# Nanobody mutations at a helical face of ExbD/TolR

A tyrosine on a helix, with a lysine as its neighbor, marked one end of the binding site on the biopolymer transport protein ExbD/TolR from Oxalobacteraceae. All structures and effects on binding described here came from calculation, and none was measured.

Target sequence, possibly a single domain: MVNIDIDFDGTILWDGNVIPDHASLEEHMRAVAAIPDQPEMHLRPNKLVAYKTVASVMAAAQRLGVTKIGMVGNEQFVD

Starting nanobody: QVQLQESGGGLVQAGGSLRLSCAASRSISDADAMNWYRQPPGMQRELVATIFRLGIIKYADSVKGRFTISRDRARNTVYLQMNSLKPEDTGVYYCNADYYNPSRDDLDDYWGQGTQVTVSS

Here is the predicted structure of the unmutated complex.
Amino acid sequence: MVNIDIDFDGTILWDGNVIPDHASLEEHMRAVAAIPDQPEMHLRPNKLVAYKTVASVMAAAQRLGVTKIGMVGNEQFVD
Amino acid sequence: QVQLQESGGGLVQAGGSLRLSCAASRSISDADAMNWYRQPPGMQRELVATIFRLGIIKYADSVKGRFTISRDRARNTVYLQMNSLKPEDTGVYYCNADYYNPSRDDLDDYWGQGTQVTVSS
């Protein structure tokens, strides 16, 4: 399992380690996508972070072939 | 380059229901996210609901359990089912779509014109 945290200021942490830029985020996602049995990826955005930051991270995952991604706290109220 | 057209707004009494539709001119299967926003009178526009391309759904806390976002890829349309409406839900509802632009290596977003929802007591 991989945890991606997005802090209120847009800082991205990959399993607790700061991801310094978009290119590094993409490198990490490509590495996950290359694993035959991909680990689950949990995106954990701070409640105060801008939606567009969250959308950019999710869009990168979707584009780079991550197939097992969910948003923690976002499975809310489906029923 | 992407046109979004909302419909289904109107006047409804508290406790009622409305279903909003958003027809898109570009395939919604290619969108990274389809969103509904609303702008209450005199307030800033706020995110209501999102459906991502892989099917992950996000709702604002204020609408959870009452609103449902869905899509029909064949009709190229996104819906917002709004149940148990409250006067606080009054506002202009906007469809918004995010598409990846490889020339910019970023998302371009597109907005509809909006549809008015008015919930009376």

Residues were numbered sequentially along each chain, without an antibody numbering scheme. The target's helix ran from that tyrosine, Tyr51, past Ala55, Met58 and Ala59 to Gln62 and Arg63, beside a strand carrying Ile69 and Met71. Each trial mutated the parent sequence, the best nanobody up to that point, and was compared with it.

## Trial 1: Position 53

Mutating arginine 53 to serine in CDR2 was computed to be unfavorable. Arg53 had packed against the target's Gln62 and hydrogen bonded to its backbone. Serine kept the bond from its own main chain and formed another to Gln62, but lost the packing, which suggested that side-chain length mattered. The parent was retained.

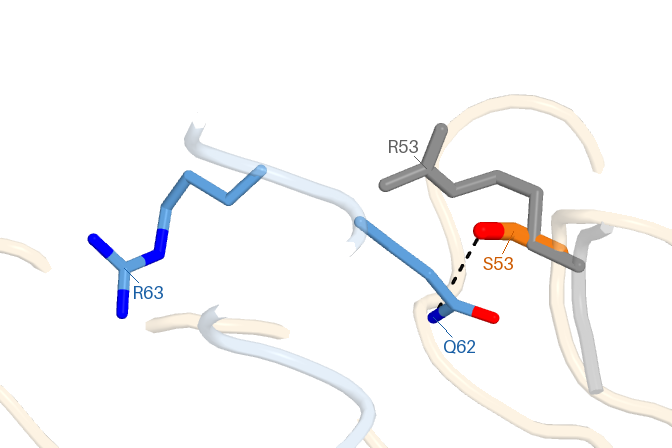
Arginine 53 to serine near Gln62 and Arg63, with the old side chain in gray, the new one in orange and target residues in blue. The close-ups each come from a single predicted structure, whose polar contacts are dashed; a bond that most other predictions lack is treated as absent in the text.

## Trial 2: Positions 32, 35, 56 and 100

Aspartate 32 to threonine, asparagine 35 to leucine, isoleucine 56 to lysine and tyrosine 100 to asparagine together made the nanobody far less likely to bind, by the model. No reliable complex emerged. In the parent, these positions had met the target's Ala59 and Gln62, Tyr51, the Met58–Ile69–Met71 patch, and Arg63, respectively. A charge on that nonpolar patch was one plausible problem, though no mutation could be singled out.

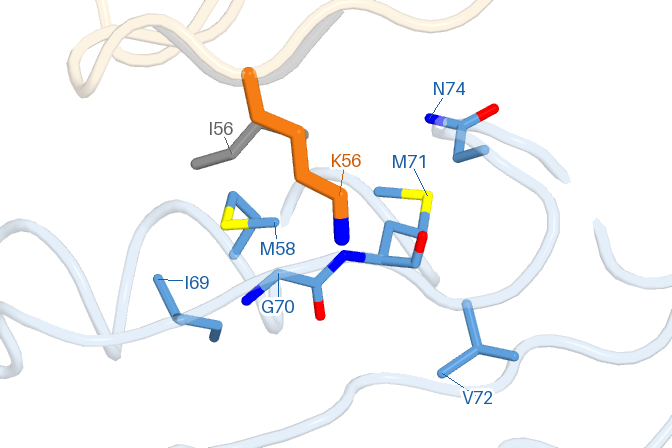
Isoleucine 56 to lysine, overlaid on the earlier pose, near the target's Met58, Ile69 and Met71.

## Trial 3: Position 52

With phenylalanine 52 to leucine in CDR2, predicted affinity was much lower. The ring had lain against the target's Ala55, Met58 and Met71, whereas the variant could not be placed with confidence. Leucine is also hydrophobic, so the size and flat shape of phenylalanine probably mattered.

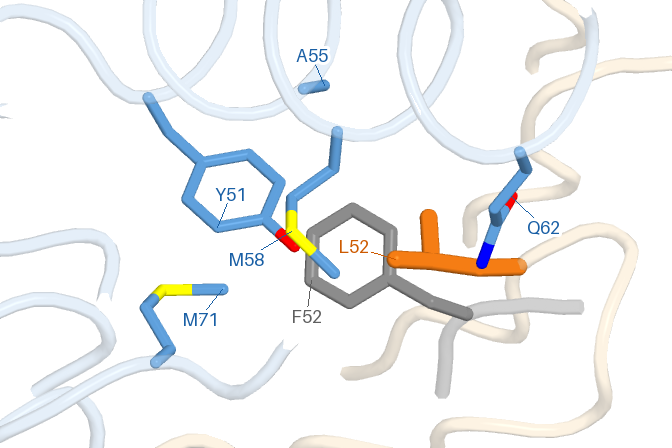
Phenylalanine 52 to leucine among the target's Tyr51, Ala55, Met58 and Met71.

## Trial 4: Positions 32, 59, 106 and 109

The combination of aspartate 32 to asparagine, tyrosine 59 to aspartate, aspartate 106 to serine and aspartate 109 to threonine was predicted to be severely damaging. Its binding geometry was uncertain. In the parent, Asp32 had contacted the target's Ala59 and Gln62, and Asp109 had formed a salt bridge with Lys52. The binder's Tyr59 and Asp106 had only grazed the target. The cause remained unresolved.

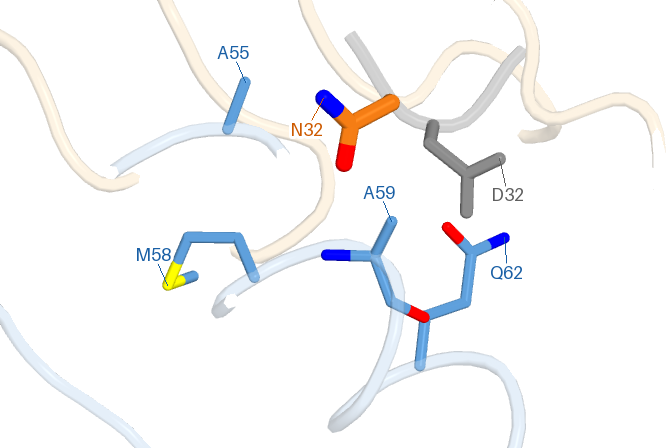
Aspartate 32 to asparagine beside the target's Ala59 and Gln62.

## Trial 5: Positions 32, 52, 98 and 100

A variant with aspartate 32 to phenylalanine, phenylalanine 52 to histidine, aspartate 98 to isoleucine and tyrosine 100 to glutamate was predicted to bind far more weakly. It had no dependable pose. The original residues had spanned the target's helix from Tyr51 to Arg63. Losing Phe52 could have been enough, given trial 3, but the other mutations could not be judged separately.

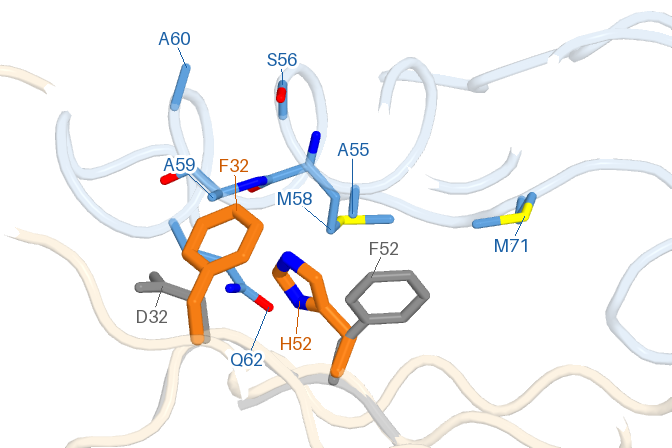
Aspartate 32 to phenylalanine and phenylalanine 52 to histidine, superimposed on the earlier pose, by the target's Ala55, Met58, Ala59 and Gln62.

## Trial 6: Position 53

Arginine 53 to threonine was computed to be strongly unfavorable. Like serine, threonine hydrogen bonded to the target's Gln62 without packing on it, and a new contact between the binder's Ile56 and the target's Gly70 did not compensate. The contacts did not explain why threonine fared worse than serine.

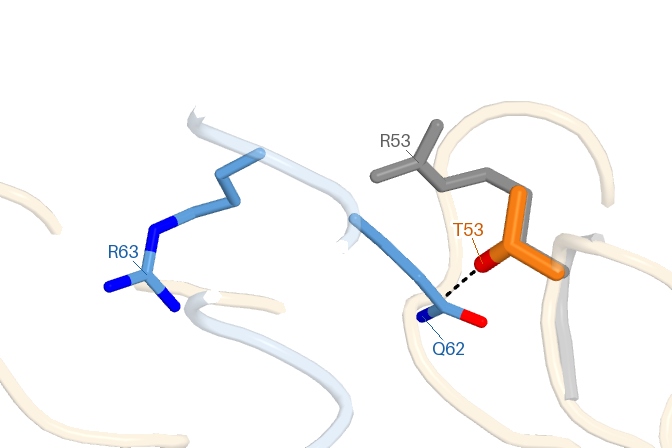
Arginine 53 to threonine next to the target's Gln62 and Arg63.

## Trial 7: Position 98

Predicted affinity was higher after mutating aspartate 98 to leucine in CDR3. Aspartate had made a hydrogen bond to the target's Tyr51 and a salt bridge with Lys52, while leucine packed against both. Covering the ring and the lysine's hydrocarbon stem was apparently worth more, perhaps because a carboxylate is costly to strip of water. This variant became the parent sequence.

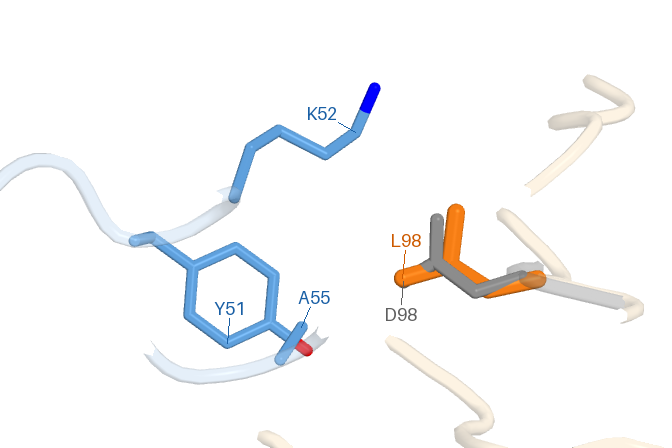
Aspartate 98 to leucine by the target's Tyr51, Lys52 and Ala55.

## Trial 8: Position 53

Arginine 53 to lysine was predicted to be tolerated, with little change either way. Lysine lost the hydrogen bond to the backbone of the target's Gln62, but kept its own main-chain bond and the packing. A long side chain therefore seemed more important than arginine's particular head group. The parent kept arginine.

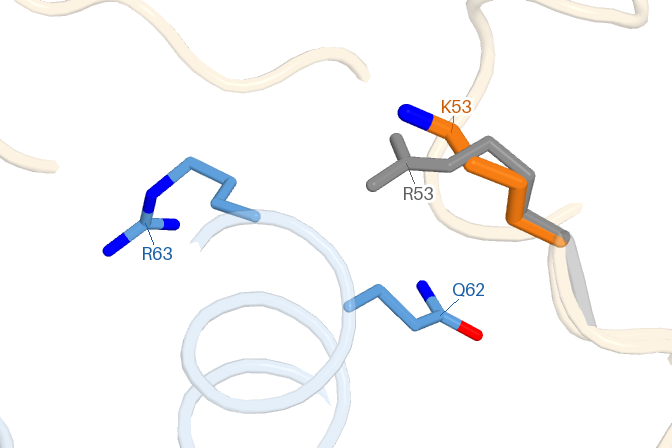
Arginine 53 to lysine alongside the target's Gln62 and Arg63.

## Trial 9: Position 58

The mutation of lysine 58 to methionine in CDR2 was predicted to be advantageous. Lysine had packed only on the target's Met71, whereas methionine also reached Tyr51 and Phe77. A flexible, uncharged side chain probably suited this nonpolar cluster better. The gain came although the binder's Phe52 lost contact with Met71 and Arg53 lost its bond to the Gln62 backbone. Methionine was carried forward with Leu98.

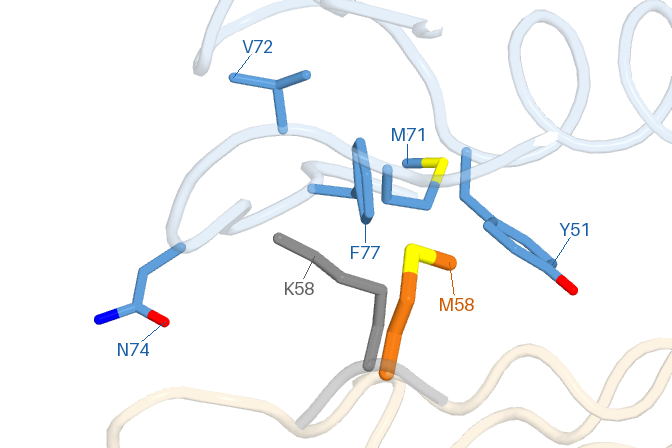
Lysine 58 to methionine near the target's Tyr51, Met71 and Phe77.

## Trial 10: Position 32

Changing aspartate 32 to serine in CDR1 left predicted affinity about the same. Serine preserved the packing on the target's Ala59 and the main-chain hydrogen bond to Gln62, neither of which needs a carboxylate. Elsewhere, Arg53 regained its bond to the Gln62 backbone and Leu98 lost contact with the target's Lys52. Serine was not adopted.

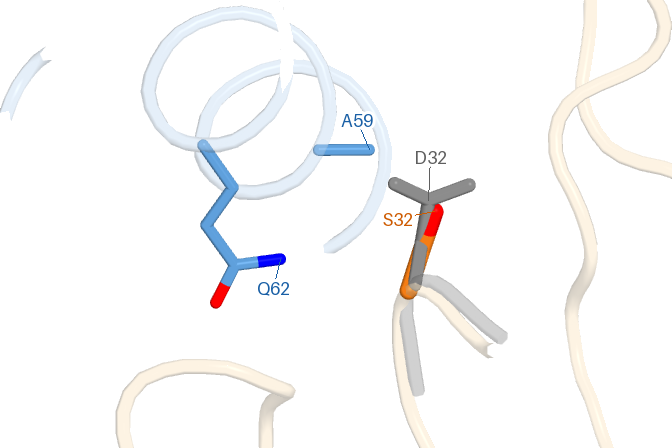
Aspartate 32 to serine facing the target's Ala59 and Gln62.

## Trial 11: Positions 50, 53, 56 and 101

With threonine 50 to alanine, arginine 53 to lysine, isoleucine 56 to valine and asparagine 101 to aspartate, the nanobody was predicted to bind more tightly. Alanine gave up a hydrogen bond to the target's Tyr51 but still packed on it. Valine added Ile69 to this position's contacts with the target's Met58 and Met71. Lys53 met Gln62 as arginine had, and position 101 made no stable contact in either form. The smaller side chains may have allowed a closer fit, although neither was tested alone. All four mutations entered the parent sequence.

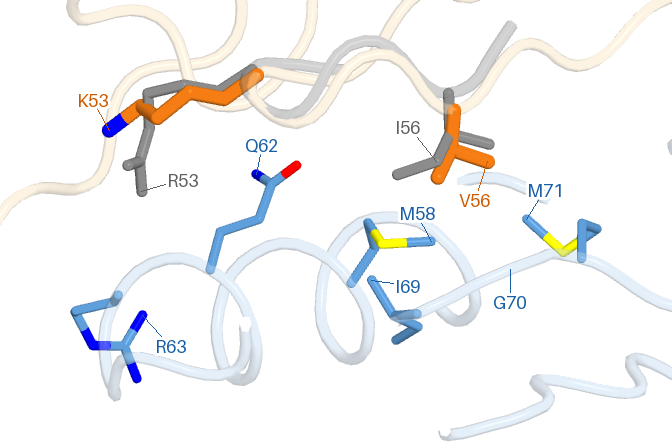
Isoleucine 56 to valine and arginine 53 to lysine, with the target's Met58, Gln62, Ile69 and Met71.

## Trial 12: Positions 50, 56, 98 and 101

Alanine 50 to threonine, valine 56 to isoleucine, leucine 98 to glutamate and aspartate 101 to asparagine were jointly computed to be unfavorable. Glutamate traded packing on the target's Lys52 for a hydrogen bond and packing with Tyr51, while Ile56 lacked the Ile69 contact. Thr50 still touched Tyr51, but the binder's Asn35, Phe52 and Met58 no longer packed on it. The result fitted a preference for nonpolar cover around that ring, though the three reversions and the glutamate could not be disentangled. The parent stayed unchanged.

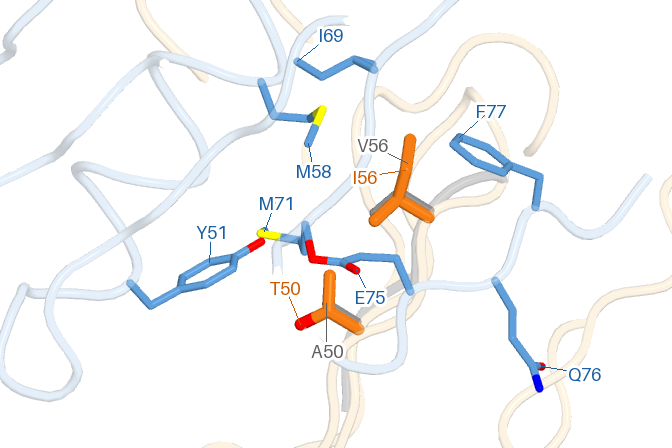
Valine 56 to isoleucine and alanine 50 to threonine near the target's Tyr51, Met58, Ile69 and Met71.

## Trial 13: Position 109

Aspartate 109 to serine in CDR3 was computed to be roughly neutral. The salt bridge with the target's Lys52 disappeared, as did the packing of Leu98 on that lysine. The ion pair seemed to contribute little, as is common where water competes for charges. The parent kept aspartate.

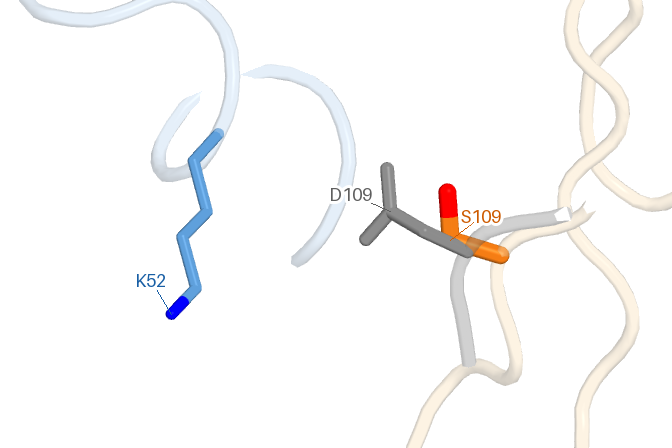
Aspartate 109 to serine opposite the target's Lys52.

## Trial 14: Position 53

After the mutation of lysine 53 to arginine, the nanobody was about as likely to bind as before, by the model. Both residues packed on the target's Gln62 and bonded to it through their main chain. A new salt bridge between the binder's Arg71 and the target's Asp79 brought no evident benefit. Lysine remained, though it was unlikely to have driven the gain in trial 11.

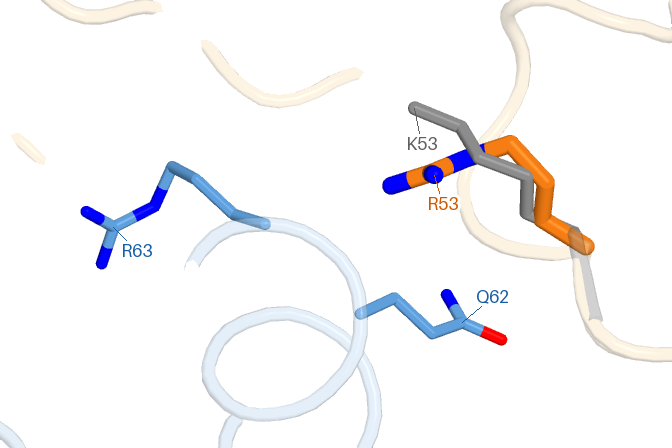
Lysine 53 to arginine by the target's Gln62 and Arg63.

## Trial 15: Positions 32, 54, 59 and 100

Predicted affinity was far lower with aspartate 32 to tyrosine, leucine 54 to isoleucine, tyrosine 59 to threonine and tyrosine 100 to asparagine. Tyr32 gained packing on the target's Arg63, and Ile54 on its Met58 and Ile69, while both kept their main-chain bonds to Gln62. The binder's position 59 had no stable contact before or after. Asn100 lost the tyrosine's packing on Arg63, and Leu98 slipped off Lys52. Removing the Tyr100 ring was a possible cause, but it was never isolated. The variant was dropped.

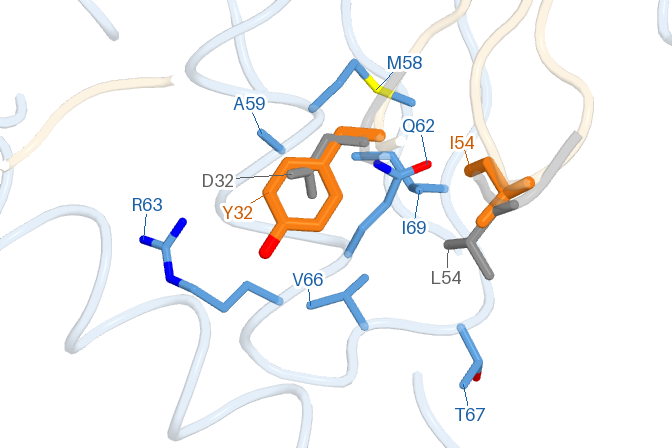
Leucine 54 to isoleucine and aspartate 32 to tyrosine near the target's Met58, Ala59, Gln62, Arg63 and Ile69.

## Trial 16: Position 52

Phenylalanine 52 to tryptophan was predicted to be damaging. Tryptophan kept the packing on the target's Tyr51, Ala55 and Met58, reached Ala59 and hydrogen bonded to Tyr51. However, Asp32 lost its packing on Ala59 while gaining a bond to Gln62, and Leu98 and Asp109 both lost the target's Lys52. The larger ring probably displaced its neighbors, and phenylalanine was retained.

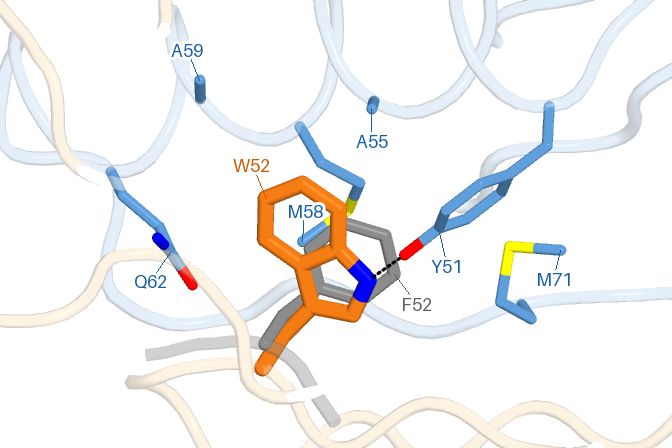
Phenylalanine 52 to tryptophan against the target's Tyr51, Ala55, Met58 and Ala59.

## What the predictions favored

The best design came from trial 11 and carried Ala50, Lys53, Val56, Met58, Leu98 and Asp101. It was predicted to bind far more tightly than the starting nanobody, with a confidently modelled interface.

Final nanobody: QVQLQESGGGLVQAGGSLRLSCAASRSISDADAMNWYRQPPGMQRELVAAIFKLGVIMYADSVKGRFTISRDRARNTVYLQMNSLKPEDTGVYYCNALYYDPSRDDLDDYWGQGTQVTVSS

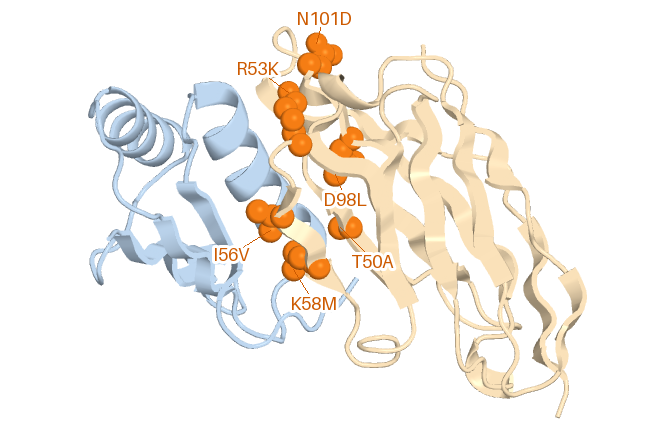
The final complex, with the target in pale blue, the binder in pale orange and side chains that differ from the start as orange spheres.

The predictions favored nonpolar cover around the target's Tyr51, Lys52, Met71 and Phe77, supplied by leucine at binder position 98 and methionine at 58 in place of charged residues. Phenylalanine suited position 52, against the target's Tyr51, Ala55 and Met58. Small nonpolar residues at 50 and 56 were favored only as part of a group. At the other end of the helix, the target's Gln62 took main-chain hydrogen bonds from positions 32, 53 and 54, and was best served by a long side chain at 53, either lysine or arginine.

The models argued against serine or threonine at 53 and against shrinking or enlarging Phe52. Replacing Tyr100, which lay on the target's Arg63, called for caution, although it was only tried alongside other mutations. The charges at 32 and 109 appeared dispensable, and extra hydrogen bonds or salt bridges did not by themselves raise predicted affinity.